# Design review: a minibinder for an MPN domain-containing protein

The target is an MPN domain-containing protein from Chloroflexota.

Target sequence: MDATGNEPLKLPKQLLAEMITHALDKDPEECCGLLVGRGDSATRLRRIRNVHESLSNRFSMDPLDVIEAERDADGRGEEFVAIYHSHTYSQGYPSDTDVRNATENGWTDPFYVLISLVEKTRPVVRAYRISGDGEVAERFIRVLGVGGYTSGTTPPGLVE

Starting binder sequence: MDNWAFIFNLIRRLRKLMKKGNVDPETLLKKAEEIAKEQGEEYYEYFKDSLEEFVEAFLKYFR

Co-folded model of the target and the binder:
Amino acid sequence: MDATGNEPLKLPKQLLAEMITHALDKDPEECCGLLVGRGDSATRLRRIRNVHESLSNRFSMDPLDVIEAERDADGRGEEFVAIYHSHTYSQGYPSDTDVRNATENGWTDPFYVLISLVEKTRPVVRAYRISGDGEVAERFIRVLGVGGYTSGTTPPGLVE
Amino acid sequence: MDNWAFIFNLIRRLRKLMKKGNVDPETLLKKAEEIAKEQGEEYYEYFKDSLEEFVEAFLKYFR
Repeated sequence: MDATGNEPLKLPKQLLAEMITHALDKDPEECCGLLVGRGDSATRLRRIRNVHESLSNRFSMDPLDVIEAERDADGRGEEFVAIYHSHTYSQGYPSDTDVRNATENGWTDPFYVLISLVEKTRPVVRAYRISGDGEVAERFIRVLGVGGYTSGTTPPGLVE
Repeated sequence: MDNWAFIFNLIRRLRKLMKKGNVDPETLLKKAEEIAKEQGEEYYEYFKDSLEEFVEAFLKYFR
């Protein structure tokens, strides 16, 4: 099959923009959410409410929002491609806690995406995979739609 | 408390239980409490007031 751990995250430019907008909308609070699609290709984004008591440096997903996201993805034959969240005061790298949670709960195939707002006028977005033995590997984000396909009748444009 | 991976694990385990047969709401809630306690008493304490609502939402979709 494919080399699952080595493929870039394929991300439509509209979803990249929405992630950044979500992070800026919630700043100085951390935001979180899910990228939905198939394999390494995101096609939809779901904002998830962050219900952590310390919103400026941690996140906890609203459990009801996650149930709804699961129901919606299942009904469309889609899967979670990535979890994303923002770091409002730090670099975009998974914490030791993030790595432990991923490995202990089997979140090793989907991407882990971080939006750093440490420089608020220059958001930085990075994607990672976390292996079952806790190794963190950065992955490229291939932004789709650069150079612009805008037809309402077209399958998602793949422009590299 | 960082809960995202726990929530996905909880949904996965409850769906697995539902596949084995009909499960009433009280049994699902008891199982959800057991799973939270397995993660740690602090997880159970954090979630205990919302677990009933969680199970109700879960059953609405997956029943």

Every structure and outcome here comes from computed predictions of the interface, not from measurement.

## Step 1

The binder takes methionine in place of Phe8, leucine in place of Asn9 and alanine in place of Val55. Phe8 packs against target Leu34, Met61, Val66, Phe80 and Trp107, Asn9 grazes target Asn105, and Val55 makes no lasting contact.

Predicted binding is essentially unchanged, so the starting sequence remains the working design. Met8 reaches only Phe80 and Trp107, and the contacts do not explain why this loss is tolerated.

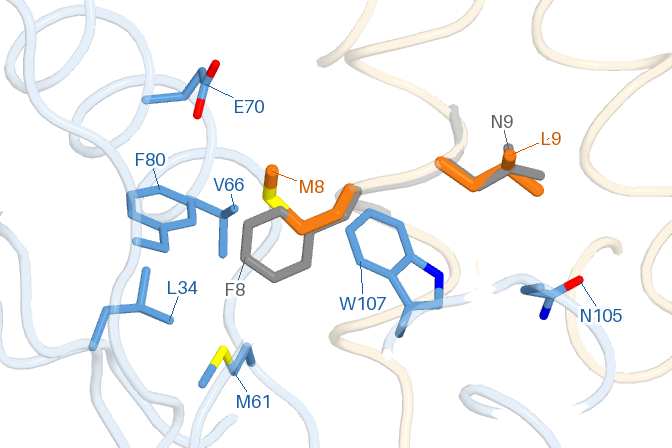
Methionine in place of Phe8 and leucine in place of Asn9 near target Phe80, Asn105 and Trp107, with old side chains gray, new ones orange and target residues blue. In every panel, a dashed line is a polar contact in that particular model; the text follows the consensus of the predictions, so the two can differ.

## Step 2

Asparagine goes in place of Asp2, in the binder's opening loop, and lysine in place of Ala57, in helix 3. Asp2 forms a salt bridge with target Arg58 and touches Thr97, but lies near the like-charged Asp98. Ala57 hardly reaches target Leu64 and Ile67.

The pair is predicted to improve binding and enters the working design. Asn2 trades the salt bridge for packing against target Phe59, a hydrogen bond to Asp98 and a backbone hydrogen bond to Asn101. Lys57 lies against Leu64 and Ile67. Relief of charge repulsion and added packing may each contribute.

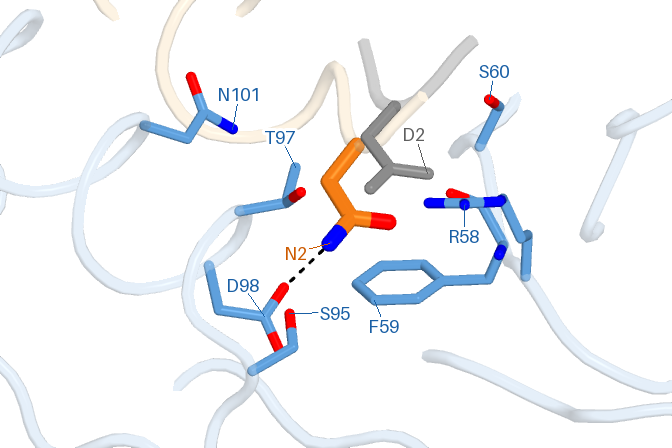
Asparagine in place of Asp2, near target Arg58, Phe59, Asp98 and Asn101.

## Step 3

This step puts methionine in place of binder Lys57, which rests on target Leu64 and Ile67.

The calculation has no preference, and lysine stays. Methionine keeps both contacts, suggesting that either long side chain can cover this hydrophobic patch.

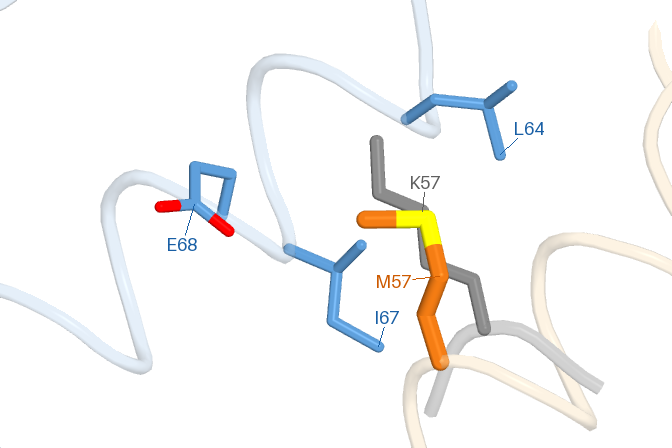
Methionine in place of Lys57, beside target Leu64, Ile67 and Glu68.

## Step 4

In binder helix 1, lysine goes in place of Arg15, which forms salt bridges with target Glu70 and Asp74.

The substitution is expected to enhance affinity and is carried forward. Lys15 keeps both bridges, while binder Lys57 loses contact with target Leu64. A positive charge suits the acidic pair, but the contacts do not explain the preference for lysine.

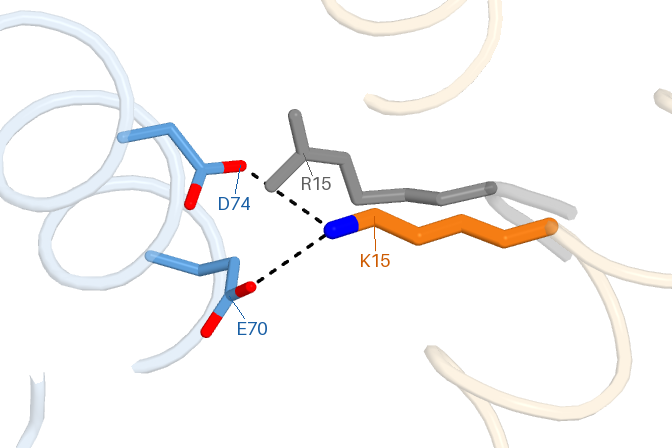
Lysine in place of Arg15, with target Glu70 and Asp74.

## Step 5

The binder receives valine in place of Asn2, which touches target Phe59 and makes hydrogen bonds with Asp98 and Asn101.

The predicted effect is strongly negative, so asparagine stays. Val2 has only a backbone hydrogen bond to target Ser60, and binder Asn3 loses its bond to the backbone of target Met61. Valine's side chain cannot hydrogen-bond to Asp98, which probably unseats the loop.

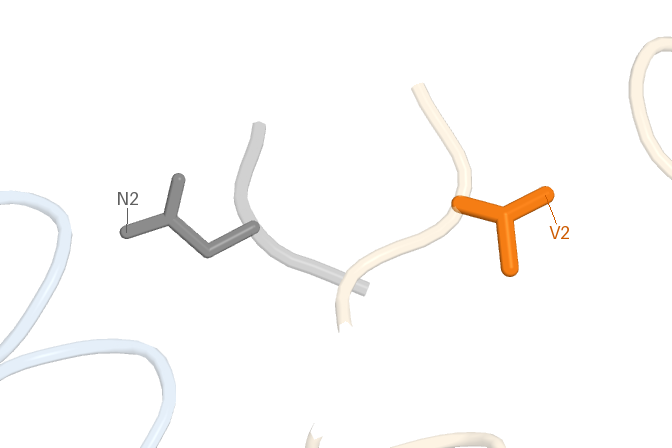
Valine in place of Asn2, with the old binder laid onto the new pose.

## Step 6

The binder substitutions are tryptophan in place of Asn2, tyrosine in place of Asn3 and leucine in place of Phe54. On the target, Asn2 bonds to Asp98 and Asn101, Asn3 bonds to the Met61 backbone, and Phe54 covers Pro63, Leu64 and Ile67.

The set is heavily disfavored by the calculation and is dropped. Trp2 only rests against Asn101, Tyr3 brushes target Ser60, and Leu54 retains just Pro63. Lost hydrogen bonds and thinner packing are both plausible causes.

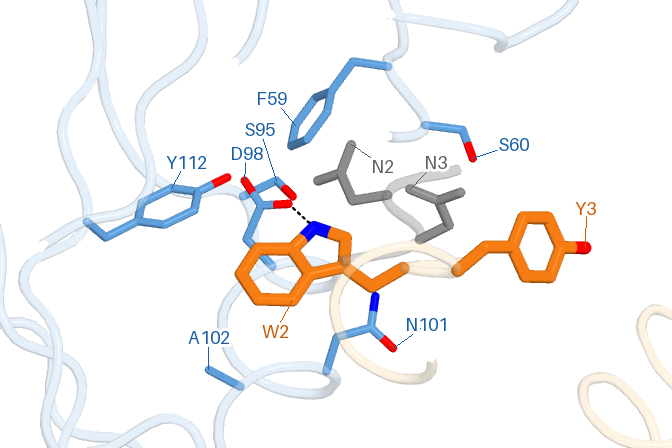
Tryptophan in place of Asn2 and tyrosine in place of Asn3, near target Ser60, Asp98 and Asn101.

## Step 7

The binder takes serine in place of Trp4, phenylalanine in place of Tyr46 and alanine in place of Phe58. Trp4 sits among target Phe59, Met61, Ile83, Asn101, Trp107 and Tyr112. In helix 3, Tyr46 hydrogen-bonds to target His52, and Phe58 touches target Ile67.

Together they are expected to help, and all three join the working design. Ser4 contacts only Met61 and Ile83, Ala58 scarcely meets Ile67, and Phe46 settles against target Val51, Ser60 and Pro63. Binder Ala5 gains a backbone hydrogen bond to Asn101, and binder Lys57 regains target Leu64. Less bulk may let the helices seat better, though no single substitution can be credited.

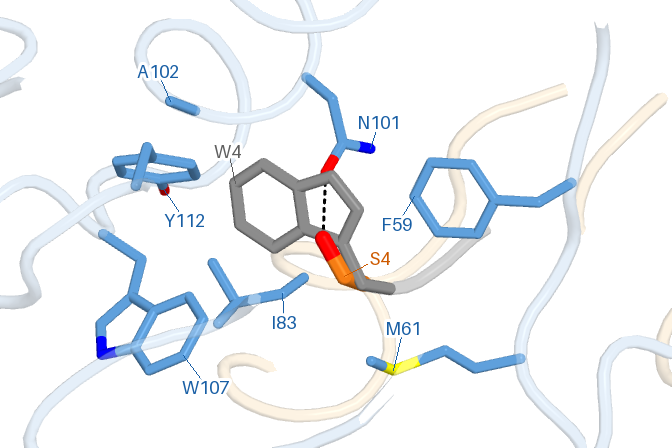
Serine in place of Trp4, among target Phe59, Met61, Ile83 and Trp107.

## Step 8

Glycine goes in place of binder Ala5, which nestles against target Asn101, Asn105 and Trp107.

The predicted effect is neutral, and alanine remains. Gly5 keeps the backbone hydrogen bond to Asn101 but loses the packing, so the methyl group appears dispensable.

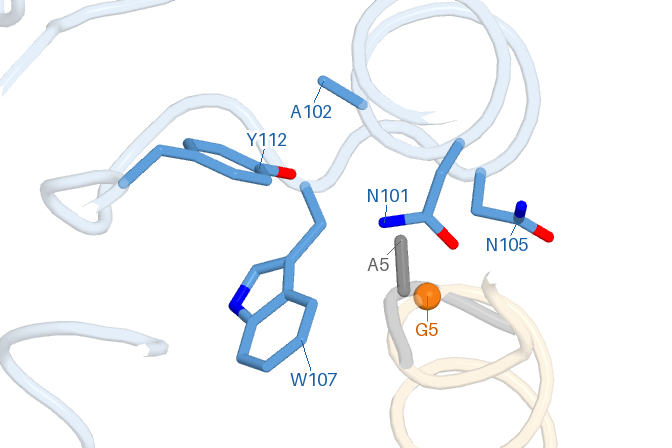
Glycine in place of Ala5, near target Asn101, Asn105 and Trp107.

## Step 9

Binder helix 1 receives histidine in place of Asn9 and tyrosine in place of Arg12. Both original residues only skim target Asn105.

No change in affinity is expected, and neither is adopted. His9 stays at the fringe of Asn105, and Tyr12 finds no consistent partner. Both positions seem peripheral.

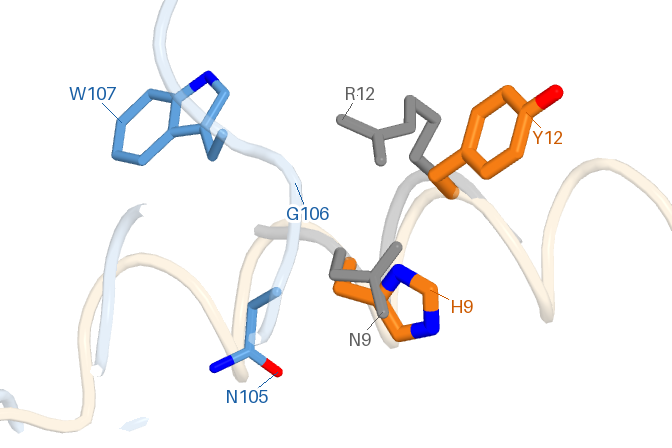
Histidine in place of Asn9 and tyrosine in place of Arg12, with target Asn105, Gly106 and Trp107.

## Step 10

In binder helix 3, leucine goes in place of Phe47, which leans on target Pro63.

The calculation rates the two about equally, leaving phenylalanine in the working design. Leu47 also meets Pro63, so the contact probably needs no aromatic ring.

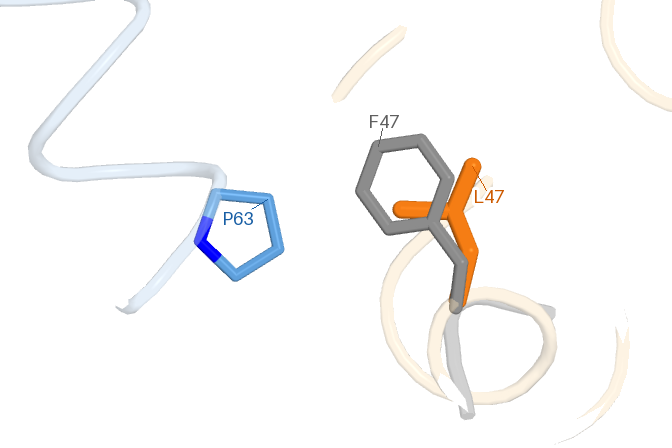
Leucine in place of Phe47, beside target Pro63.

## Step 11

The binder has aspartate in place of Asn3 and isoleucine in place of Phe8. Asn3 touches target Ser60 and bonds to the Met61 backbone, while Phe8 now contacts target Phe80 and Trp107.

Predicted binding holds level, and the pair is not kept. Ile8 preserves both contacts, whereas Asp3 merely grazes target Asn101. A new salt bridge from binder Arg12 to target Asp109 may offset the lost bond.

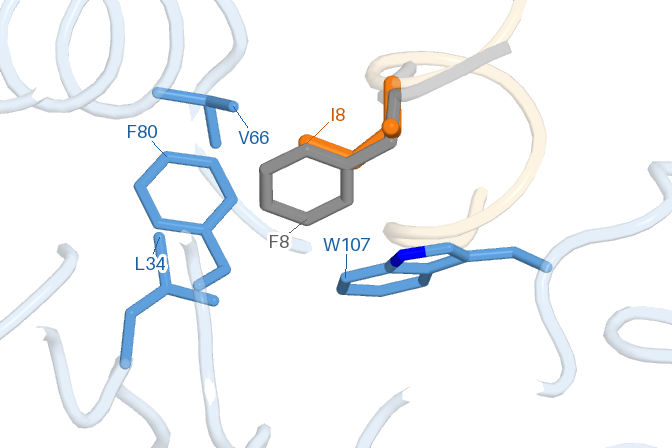
Isoleucine in place of Phe8, near target Leu34, Val66, Phe80 and Trp107.

## Step 12

This step tries phenylalanine in place of binder Ala5 and glycine in place of binder Ala58. Ala5 fits against target Asn101, Asn105 and Trp107, and Ala58 lightly touches target Ile67.

The pair is predicted to impair binding severely and is discarded. No reliable bound arrangement emerges, so new contacts cannot be read. The ring may crowd position 5, or glycine may destabilize helix 3.

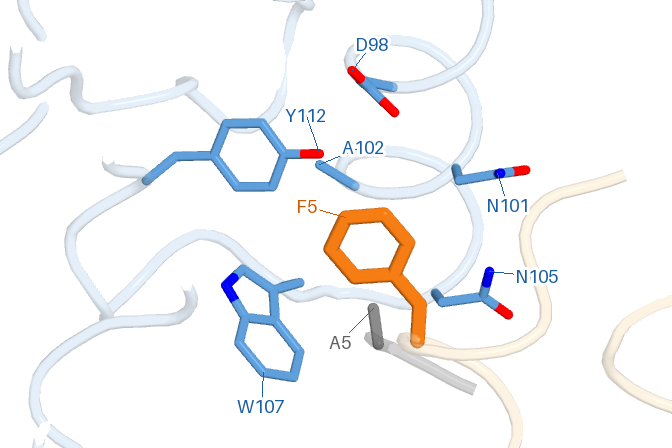
Phenylalanine in place of Ala5, with target Asn101, Asn105 and Trp107.

## Step 13

Valine goes in place of binder Phe6, which makes glancing contact with target Asn101 and Asn105.

This is expected neither to help nor to hurt, and Phe6 stays. Val6 just reaches Asn105 while nearby contacts reshuffle, suggesting that the ring contributes little.

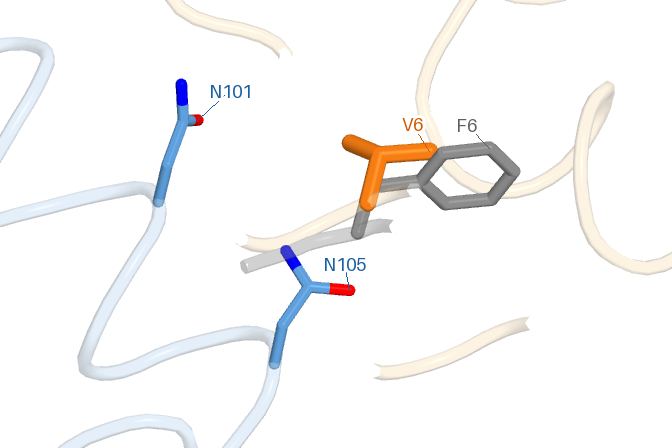
Valine in place of Phe6, near target Asn101 and Asn105.

## Step 14

The binder takes methionine in place of Asn2, leucine in place of Ile7 and valine in place of Phe46. On the target, Asn2 bonds to Asp98 and Asn101, Ile7 covers Met61, Pro63 and Val66, and Phe46 meets Val51, Ser60 and Pro63.

The combination is expected to reduce affinity and is set aside. Met2 makes neither hydrogen bond, Leu7 loses Met61, and Val46 has no stable contact. Any of these losses could contribute.

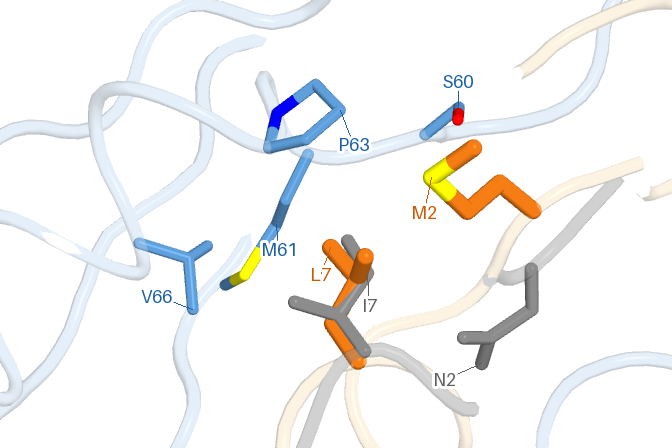
Methionine in place of Asn2 and leucine in place of Ile7 near target Met61, Pro63 and Val66, with the old binder laid onto the new pose.

## Step 15

Glutamine goes in place of binder Asn2, the partner of target Phe59, Asp98 and Asn101.

Computed binding is much the same, so asparagine is retained. Gln2 keeps the Phe59 contact and both hydrogen bonds. Set against valine in step 5, this suggests that a neutral amide matters more than its exact length.

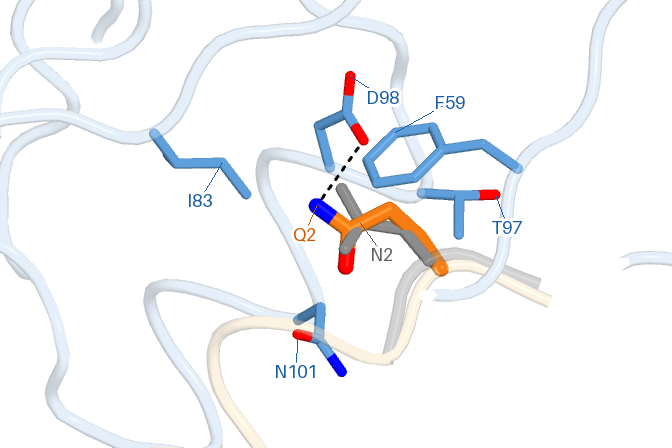
Glutamine in place of Asn2, with target Phe59, Asp98 and Asn101.

## Step 16

The binder receives phenylalanine in place of Asn3, arginine in place of Phe6 and methionine in place of Arg12. Asn3 bonds to the backbone of target Met61, while the other two sit at the edge of target Asn105.

The calculation registers no clear shift, and the working design stands. Phe3 loses the bond, but Arg6 packs against Asn105 and Met12 against target Glu70. As in step 11, that bond seems expendable, at least when other contacts form.

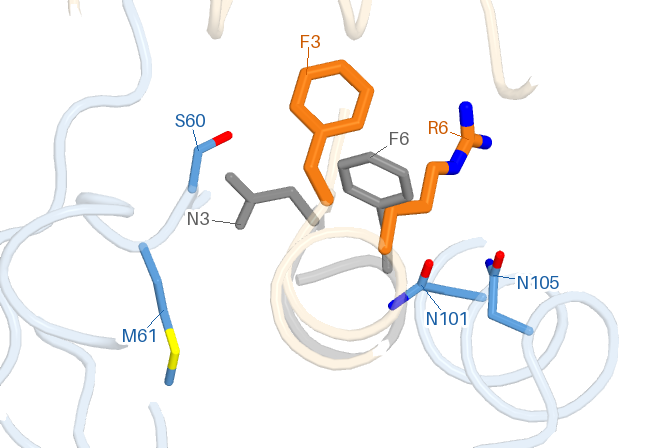
Phenylalanine in place of Asn3 and arginine in place of Phe6, near target Ser60, Met61 and Asn105.

## Step 17

The binder substitutions are tyrosine in place of Ile11 and leucine in place of Phe62. Both face one target helix, Ile11 at Val66, Ile67 and Glu70, and Phe62 at Ile67, Glu70, Arg71 and Asp74.

The pair is expected to hurt greatly and is rejected. The binder can no longer be placed with confidence. Tyrosine may be too large for position 11, or leucine may cover too little of the helix.

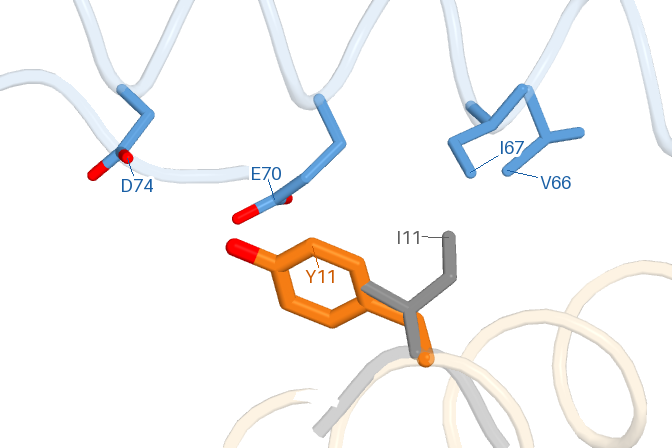
Tyrosine in place of Ile11 near target Val66, Ile67 and Glu70, with the variant laid onto the earlier design's pose.

## Step 18

Binder helix 3 takes glutamate in place of Tyr43, arginine in place of Glu53 and tryptophan in place of Tyr61. On the target, Tyr43 hydrogen-bonds to Asn101, Glu53 touches Leu64, and Tyr61 bonds to Glu68 while lying against Arg71.

The predicted effect is negative, and none is kept. Glu43 has no regular partner, Arg53 still meets Leu64, and Trp61 spreads over target Ile67, Glu70, Arg71 and Asp74. Binder Lys15 loses its bridge to Asp74, and binder Phe62 loses Ile67 and Glu70. The missing hydrogen bonds or crowding by tryptophan may be responsible.

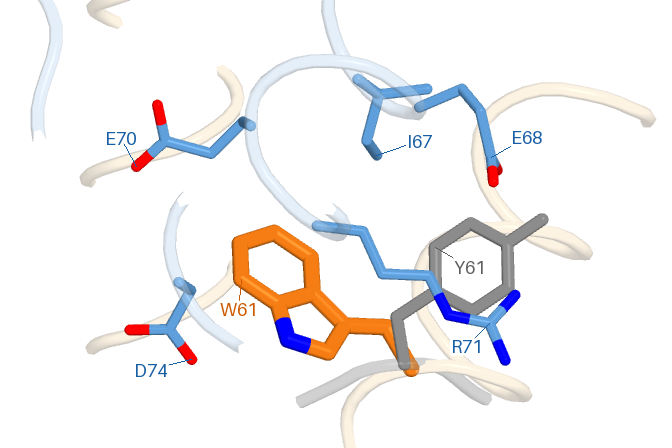
Tryptophan in place of Tyr61, near target Ile67, Glu68, Glu70, Arg71 and Asp74.

## What the target wants from a binder

The best design is the one reached in step 7. It has asparagine in place of Asp2, serine in place of Trp4, lysine in place of both Arg15 and Ala57, phenylalanine in place of Tyr46 and alanine in place of Phe58. Its interface is confidently modelled, and it is predicted to bind far better than the start.

Final binder sequence: MNNSAFIFNLIRRLKKLMKKGNVDPETLLKKAEEIAKEQGEEYYEFFKDSLEEFVEKALKYFR

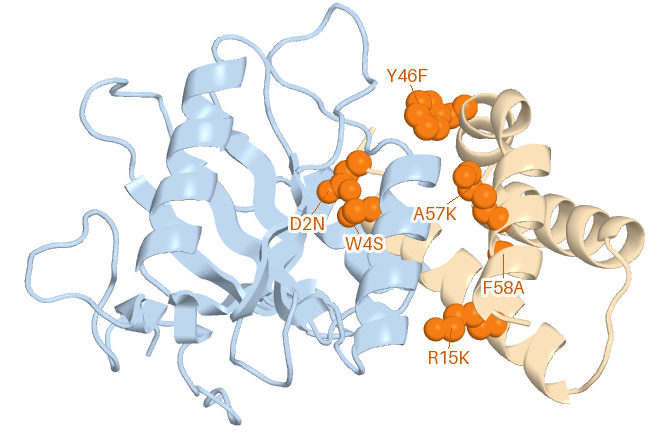
The final complex, with the target pale blue, the binder pale orange and side chains that differ from the start as orange spheres.

The predictions favor a neutral amide at binder position 2, facing target Asp98, and lysine over arginine at position 15, facing target Glu70 and Asp74. Single substitutions support both choices.

The favored design also covers the target's Met61, Pro63, Leu64, Val66 and Ile67 with hydrophobic binder residues Ile7, Ile11, Phe46, Phe54 and Phe62, plus a long side chain at 57. It keeps binder positions 4, 5 and 58 small, with hydrogen-bonding tyrosines at 43 and 61. These preferences rest mostly on combined substitutions and are less certain. Binder positions 8 and 47 accept other hydrophobic residues, and 3, 6, 9 and 12 tolerate varied chemistry.

The calculation argues most directly against valine at binder position 2, and the sets carrying tryptophan or methionine there also fare poorly. It likewise disfavors combinations that put aromatic bulk at 5 or 11, glycine at 58, or smaller side chains at 46, 54 or 62, or that remove the tyrosine hydrogen bonds at 43 and 61.